# Editing a minibinder against a Roadblock/LAMTOR2 domain protein

The target is a Roadblock/LAMTOR2 domain-containing protein from Methanoregulaceae, and the sequence used here may be one domain of it.

Target sequence: MLKNELKRLFSLEGVKMVLVIDPEGRVHDEMGASNIEGEQLAAVVSFVMAESRAMATRLGQEQISMVFVEFRELALVSVPLQEAYFLVVITHAGANIGQISYELKKYQDISSGYT

The site combines a helical surface, including target Val44, Phe47 and Met55, with a strand running from Ser65 to Phe71. Charged target residues such as Arg26, Arg58 and Lys105 also belong to it.

Starting binder, 94 residues: SDFRILIEFSNGTKIIIEEEDGRLIARLADTGQIIFDIEAEDPSSVEPDFMLSIRQEGDNLIFKVVLEDEDGEEQDYNIILNLKTGEVEQERLN

A model of the two together, with the target as the first chain:
């Protein structure tokens, strides 16, 4: 169940890694070649997590729908899951972000298996 | 720019925040309208603290920023974007 969903996301054009991140910012699940970019991606994911939480708090809302961060060679798309988990996809900078965000949002509604 | 951040809220509003030529610029993604434009003061101490002060109040997004006043002193301001009209207002906090 979880592995098939991660595998489907990982098969999308341009996707380099898929992560599920817990409320404490730790990688709960991953698929991809983490040993090549692990520390850089962990730093990016930690930054996105901290900024997403701070922003939701400042807005008085729990309701960030998506965060997209684009660096020179990489991009990430992150959507909140239930119980303060996040689903994150890391891509090369030219990936079809619209397709990826559409696919990620599907899992927000049916992602109870990640808890 | 070295990075770009897009934030989507549940009401469908999208904001792009990016650094450009030493300036931090936030724009509505759909129109390109600039919400704020802030010159970075010190590259050696730069933190992305612009994201620490965004809030929504009704139909307004409110960004707390530091700007120079008429006397050249740094003051806290709200930049207030109305999500229905696109109008931008600036309000001094002190």
């Amino acid at each position: 169940m979880l592995k098939n969903e991660l595998k489907r996301l990982f098969s999308l054009e341009g996707v380099k890694m898929v992560l599920v991140i817990d409320p404490e910012g730790r990688v709960h699940d991953e698929m991809g070649a983490s040993n090549i970019e692990g520390e850089q991606l962990a730093a990016v994911v930690s930054f996105v997590m901290a900024e997403s939480r701070a922003m939701a708090t400042r807005l008085g809302q729990e309701q960030i729908s998506m965060v997209f961060v684009e660096f020179r060679e990489l991009a990430l798309v992150s959507v909140p899951l239930q119980e303060a988990y996040f689903l994150v996809v890391i891509t090369h900078a030219g990936a079809n972000i619209g397709q990826i965000s559409y696919e990620l949002k599907k899992y927000q509604d049916i992602s109870s298996g990640y808890t | 720019s070295d990075f770009r951040i897009l934030i989507e809220f549940s009401n469908g509003t999208k904001i792009i925040i990016e650094e450009e030529d030493g300036r931090l610029i936030a724009r509505l993604a759909d129109t390109g309208q600039i919400i704020f434009d802030i010159e970075a003061e010190d590259p050696s101490s730069v933190e992305p603290d612009f994201m620490l002060s965004i809030r929504q109040e009704g139909d307004n997004l409110i960004f707390k920023v530091v700007l120079e006043d008429e006397d050249g002193e740094e003051q806290d301001y709200n930049i207030i974007l109305n999500l229905k009209t696109g109008e931008v207002e600036q309000e001094r906090l002190n």

The starting minibinder cannot be placed on the target with confidence. Every statement about binding here rests on a predicted interface, so both structures and outcomes are computed, not measured. Each round edits the reference, meaning the best binder so far, and is compared with it.

## Round 1: Arg4Lys, Asn11Asp and Ile38Leu

With Arg4Lys, Asn11Asp and Ile38Leu, predicted binding is much stronger. The binder now has a defined pose, in which Lys4 of its first strand makes a backbone hydrogen bond with target Glu70. In the binder's loops, Asp11 grazes target Gln61 and Leu38 has no consistent partner.

Arginine could make the same backbone bond, so the contacts do not explain the gain, and no single edit can be credited. All three carry forward as the new reference.

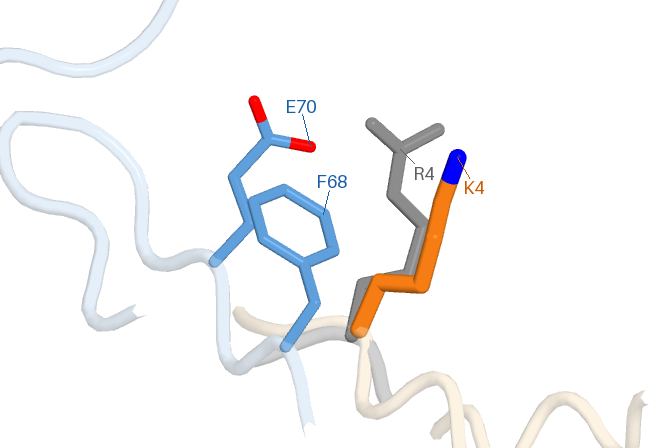
Arg4Lys beside target Phe68 and Glu70, with the old side chain in gray, the new one in orange and target residues in blue. The close-ups each come from a single predicted structure, whose polar contacts are dashed; the text counts only contacts that most of the models share.

## Round 2: Ile5Gln, Asp49Asn and Gln56Phe

Ile5Gln, Asp49Asn and Gln56Phe together are expected to reduce affinity. On the binder's first strand, Gln5 keeps the contact with target Val69 and adds Val67, but sets a polar amide against two hydrophobic residues. Binder Asn49 removes a like charge near target Glu51, and Phe56 trades a faint contact with target Arg72 for one with Gln63.

The pose shifts, separating binder Ile7 from target Ser52 and binder Phe9 from target Ala56. These costs may outweigh any relief of charge repulsion. The reference stays.

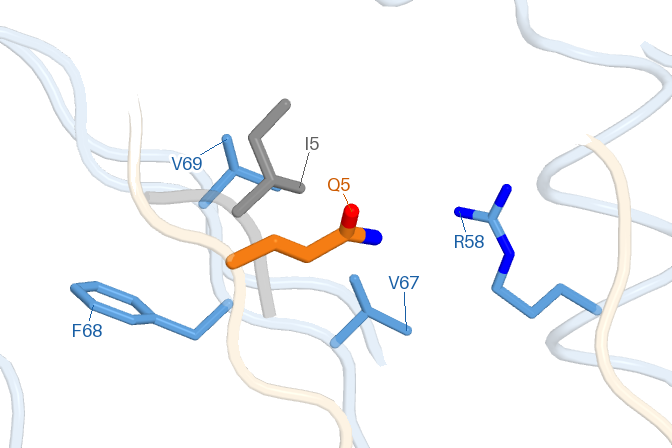
Ile5Gln with target Arg58, Val67, Phe68 and Val69.

## Round 3: Asp2Ser, Leu52Phe and Phe63Leu

After Asp2Ser, Leu52Phe and Phe63Leu, predicted binding is essentially unchanged. Binder position 2 loses its salt bridge with target Arg72, while loop position 52 has no lasting target contact in either form. On the binder's sixth strand, Leu63 still meets target Val44 but no longer reaches Phe71.

The salt bridge appears dispensable, and a smaller hydrophobic residue seems tolerable at 63 in this setting. The edits are not kept.

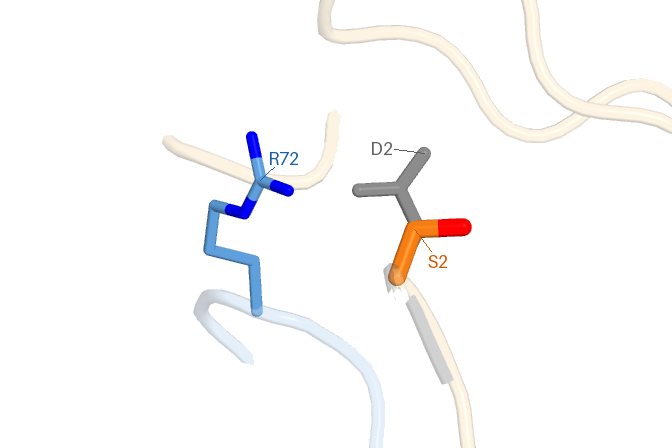
Asp2Ser near target Arg72.

## Round 4: Leu6Ser

Leu6Ser leaves predicted binding about the same. Like leucine, serine at this first-strand position lies against target Phe68 and hydrogen-bonds to its backbone. Binder Lys4 also gains a salt bridge with target Glu70. Position 6 probably contributes largely through backbone pairing, which serine preserves. The reference keeps Leu6.

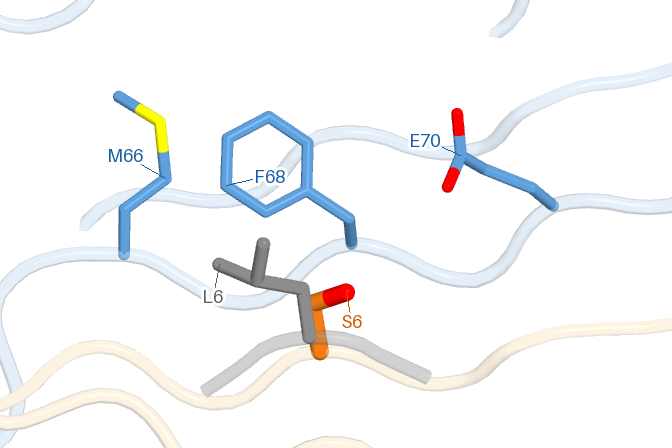
Leu6Ser with target Met66, Phe68 and Glu70.

## Round 5: Ser53Gly

Ser53Gly is expected to enhance affinity greatly. The loop serine has no steady contact with the target, and glycine only brushes target Phe47. The larger changes are nearby: binder Phe50 moves from target Glu51 to Arg58, and binder Met51 gains a backbone hydrogen bond to Glu51. Binder Lys4 also settles against target Phe68, while binder Asp2 and Ile7 let go of target Arg72 and Val67, respectively.

Glycine allows backbone angles that other residues disfavor, which may let this loop fit the target helix better. This design becomes the reference.

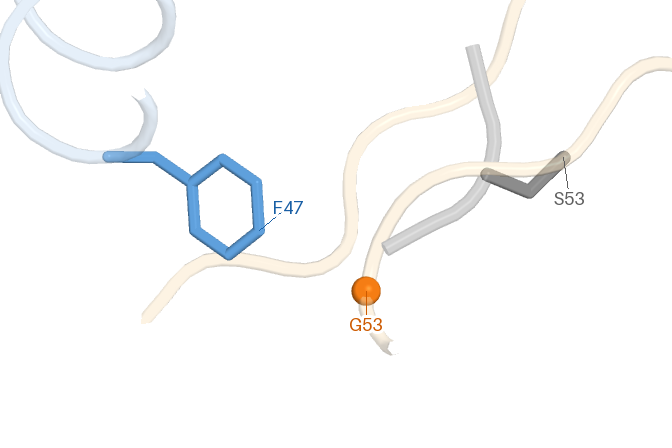
Ser53Gly near target Phe47, with the old binder superimposed on the new pose.

## Round 6: Ile7Ala, Glu68Leu and Ile79Thr

Predicted binding is much weaker with Ile7Ala, Glu68Leu and Ile79Thr. Binder Ile7 reaches from the first strand to target Ser52 and Met55, and alanine falls short of both. On the sixth strand, Leu68 cannot keep the salt bridge with target Arg26. On the seventh, the smaller, more polar Thr79 loses target Gln40 and Val44.

Each edit removes an interaction, so their shares of the loss cannot be separated. None is kept.

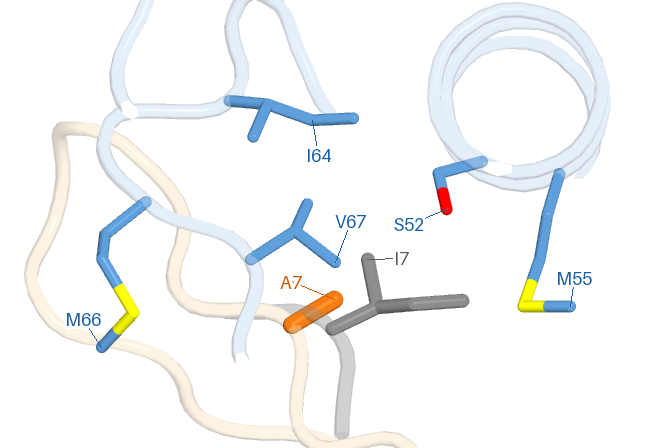
Ile7Ala among target Ser52, Met55, Ile64, Met66 and Val67.

## Round 7: Leu6Val, Phe9His and Phe63Tyr

With Leu6Val, Phe9His and Phe63Tyr, predicted binding is sharply reduced, and the binder no longer docks reliably. In the reference, binder Leu6 pairs with target Phe68, binder Phe9 nestles among target Ala56, Leu59, Gln61 and Ile64, and binder Phe63 covers target Val44 and Phe47.

Histidine and tyrosine would bring polar groups to two largely hydrophobic patches. That is a plausible cause, but there is no dependable structure to check it against. The reference stands.

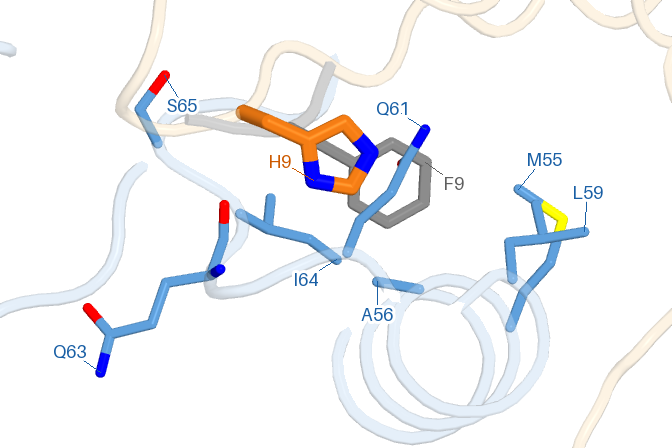
Phe9His with target residues including Ala56, Leu59, Gln61 and Ile64.

## Round 8: Glu68Asp

Glu68Asp makes no appreciable difference to predicted binding. Aspartate is one methylene shorter, yet it still forms the salt bridge from the binder's sixth strand to target Arg26. This contact seems to accept either length of acidic side chain. The reference retains Glu68.

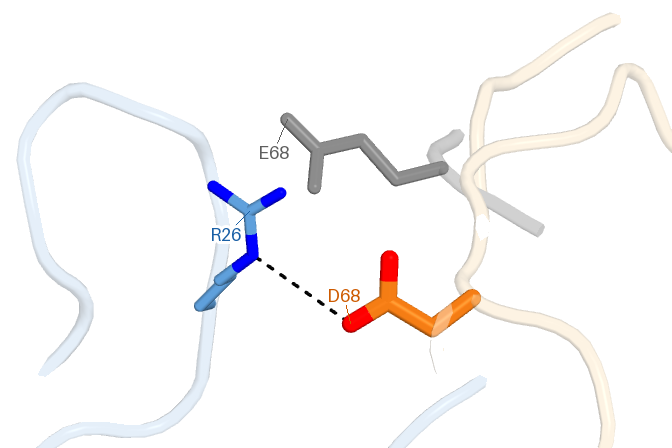
Glu68Asp beside target Arg26.

## Round 9: Glu8Asn

Glu8Asn is expected to reduce affinity substantially. In the binder's first strand, Glu8 pairs with the backbone of target Ser65 and Met66, makes a further hydrogen bond to Ser65 and forms a salt bridge with target Lys105. Asparagine preserves the pairing but loses the other bonds. Binder Phe50 also slips from target Arg58, and binder Met51 loses its bond to target Glu51.

Backbone pairing alone appears insufficient here, and glutamate's charge, reach or both probably matter. Glu8 stays.

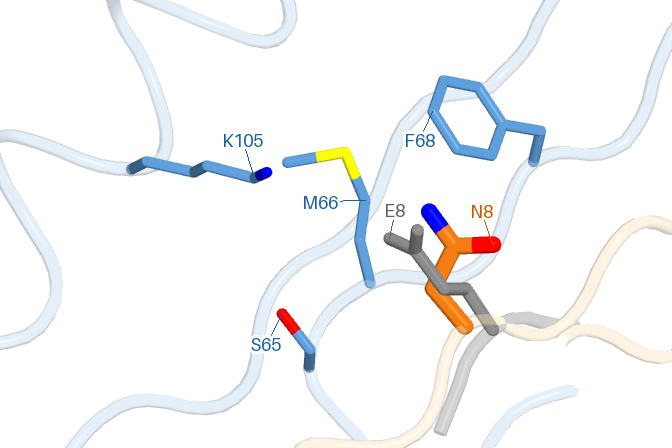
Glu8Asn with target Ser65, Met66, Phe68 and Lys105.

## Round 10: Leu6Tyr, Ile7Trp and Ser10Arg

Leu6Tyr, Ile7Trp and Ser10Arg give far weaker predicted binding. Binder Tyr6 keeps the contacts with target Phe68. Trp7 adds a hydrogen bond to target Ser52 and extends to Leu59 and Val67, while loop residue Arg10 adds a bond to target Gln63 and a contact with Ser65.

Elsewhere, binder Glu8 loses a hydrogen bond to target Ser65, and binder Phe50 leaves target Arg58. The bulkier side chains may win their local contacts at the expense of the overall fit. The edits are dropped.

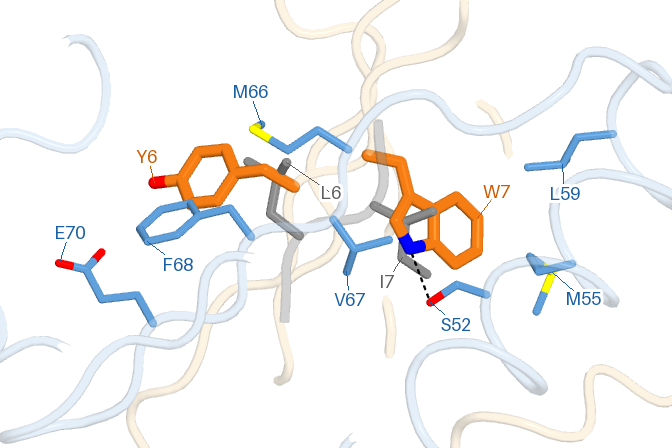
Ile7Trp and Leu6Tyr with target residues including Ser52, Met55, Leu59, Val67 and Phe68.

## Round 11: Phe3Lys, Asp11Met and Leu81Val

Predicted binding is greatly reduced by Phe3Lys, Asp11Met and Leu81Val, and no trustworthy pose remains. In the reference, binder Phe3 and Leu81 converge on target Phe71 from the first and seventh strands, while binder Asp11 hydrogen-bonds to target Gln61.

A charged lysine and a shorter valine probably suit that aromatic ring poorly, and methionine is a weak substitute for a hydrogen-bonding carboxylate. Any of the three could contribute, and none carries forward.

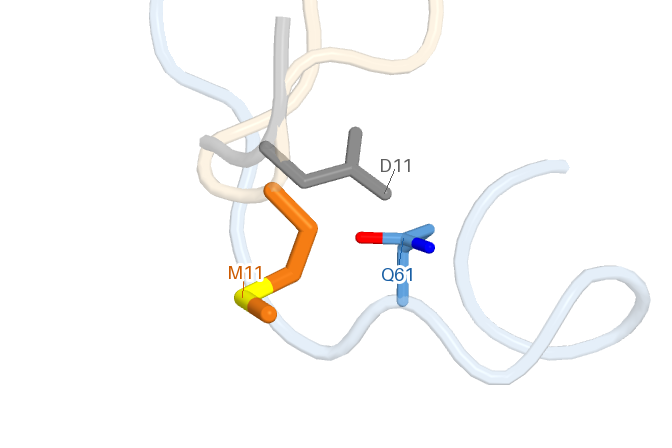
Asp11Met near target Gln61.

## Round 12: Phe50Gly

With Phe50Gly alone, predicted binding is much weaker. The phenylalanine in this binder loop rests on target Met55 and Arg58, whereas glycine merely skims target Glu51. Binder Met51 and Lys84 also lose their backbone hydrogen bonds to target Glu51 and Arg72, respectively.

An aromatic ring is a good partner for both methionine and arginine. Its removal could explain the result, as could added loop flexibility. Phe50 remains in the reference.

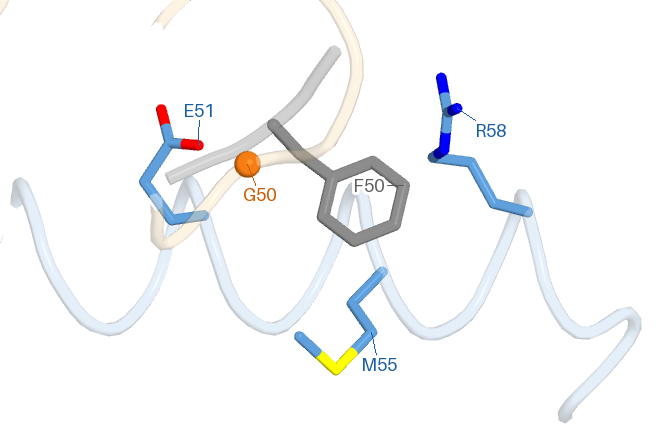
Phe50Gly with target Glu51, Met55 and Arg58.

## Round 13: Gly86Tyr

Gly86Tyr is expected to reduce affinity markedly. Glycine on the binder's eighth strand makes only glancing contact with target Phe71 and Arg72. Tyrosine reaches target Ile36 and Leu74, but binder Met51 loses its packing against target Glu51 and Met55.

Making room for the ring may disturb how the binder sits on the helix, at a cost the new contacts do not repay. Gly86 is retained.

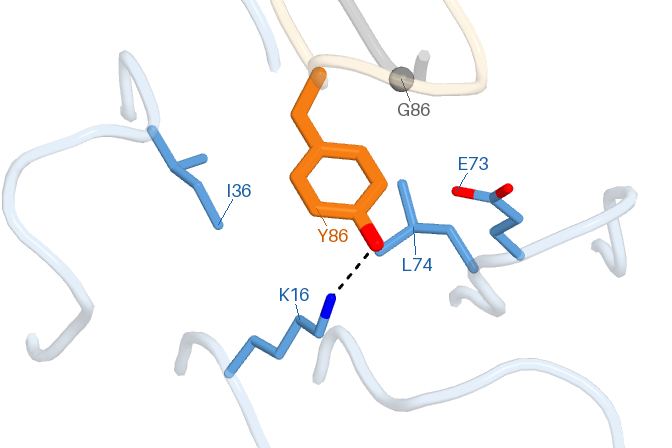
Gly86Tyr with target Lys16, Ile36, Glu73 and Leu74, the old binder overlaid on the new pose.

## Round 14: Phe50Ala

For Phe50Ala, predicted binding is far weaker. Alanine gives up the loop's contacts with target Met55 and Arg58 and finds no stable replacement. Binder Ile79 also parts from target Gln40.

Alanine lacks glycine's unusual flexibility, so the loss in both variants points to the missing phenyl ring as the likely common cause. The reference is unchanged.

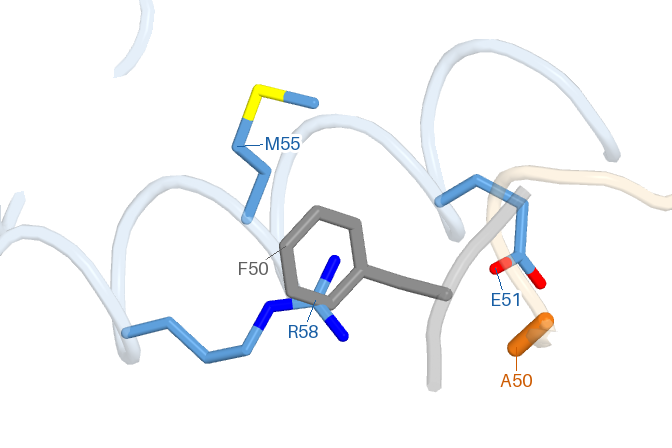
Phe50Ala with target Glu51, Met55 and Arg58.

## Round 15: Phe63His, Glu68Met and Leu81Ala

Combining Phe63His, Glu68Met and Leu81Ala strongly reduces predicted binding. The more polar binder His63 keeps target Phe47 but loses Val44. Neutral Met68 gives up the salt bridge with target Arg26, and Ala81 no longer reaches target Phe71.

Hydrophobic coverage and a charge pair disappear together, so neither can be singled out. The edits are discarded.

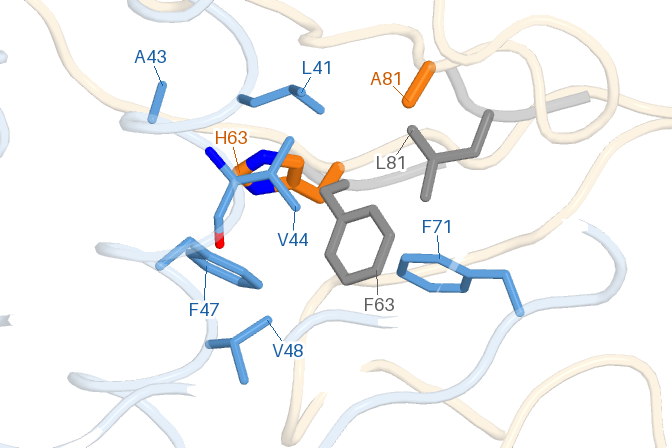
Phe63His and Leu81Ala with target Leu41, Ala43, Val44, Phe47, Val48 and Phe71.

## Round 16: Ile54Val, Lys84Arg and Gln90Phe

Ile54Val, Lys84Arg and Gln90Phe are expected to reduce affinity considerably. On the binder's fifth strand, Val54 is one carbon smaller and loses target Phe47. Loop residue Arg84 lacks lysine's backbone bond to target Arg72 and only grazes Glu73. On the eighth strand, Phe90 keeps target Gln40 and adds Ala43.

Binder Met51 also loosens from target Glu51 and Met55, suggesting a poorer fit along the helix that cannot be traced to one edit. The reference stays.

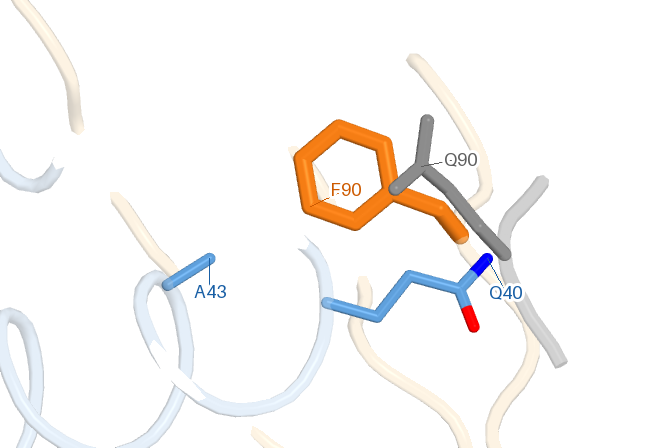
Gln90Phe beside target Gln40 and Ala43.

## Round 17: Asp2Arg, Thr13Val and Asp30Ser

Predicted binding is weaker with Asp2Arg, Thr13Val and Asp30Ser. Binder position 2 stays at the fringe, near target Glu70 and Phe71. Val13, on the second strand, loses a faint contact with target Gln61, and loop position 30 has no regular target partner before or after.

The pose shifts, costing binder Ile7 its contact with target Ser52 and binder Glu8 a hydrogen bond to target Ser65. The edited residues' own contacts do not explain this movement. The edits are not adopted.

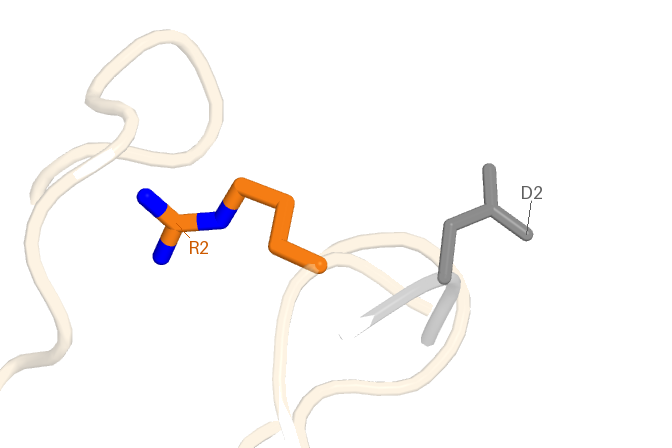
Asp2Arg, with no target residue near enough to be shown.

## The resulting design

The best design overall comes from round 5 and carries Arg4Lys, Asn11Asp, Ile38Leu and Ser53Gly. Its predicted binding is much stronger than that of the start, and its interface is modelled with confidence.

Final sequence: SDFKILIEFSDGTKIIIEEEDGRLIARLADTGQIIFDLEAEDPSSVEPDFMLGIRQEGDNLIFKVVLEDEDGEEQDYNIILNLKTGEVEQERLN

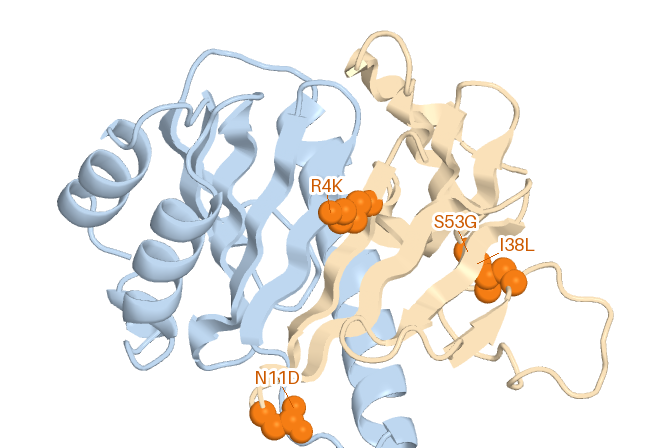
The whole final complex, with the target in pale blue, the binder in pale orange and side chains that differ from the start as orange spheres.

## What this target wants from a binder

The predictions favor a binder strand that pairs with the target's strand, with backbone bonds running from binder positions 4, 6, 8 and 10 to the stretch between target Glu70 and Gln63. Binder position 6 accepts leucine or serine. At position 8, glutamate, which reaches target Lys105, is strongly preferred over asparagine.

They also favor hydrophobic coverage beside that strand. The clearest case is binder Phe50 against target Met55 and Arg58, with glycine nearby at binder position 53. Support for the rest comes from contacts and combined edits: binder Ile7 and Met51 on target Met55, binder Phe9 by target Leu59 and Ile64, binder Ile54, Phe63 and Ile79 over the target's Val44 and Phe47 patch, and binder Phe3 and Leu81 around target Phe71. Either acidic residue at binder position 68 pairs with target Arg26.

The predictions argue against stripping these hydrophobic side chains or making them polar, although leucine appears tolerable at binder position 63. They also disfavor tyrosine in place of binder Gly86 and the combined enlargement of positions 6, 7 and 10, where new local contacts come with losses elsewhere in the interface.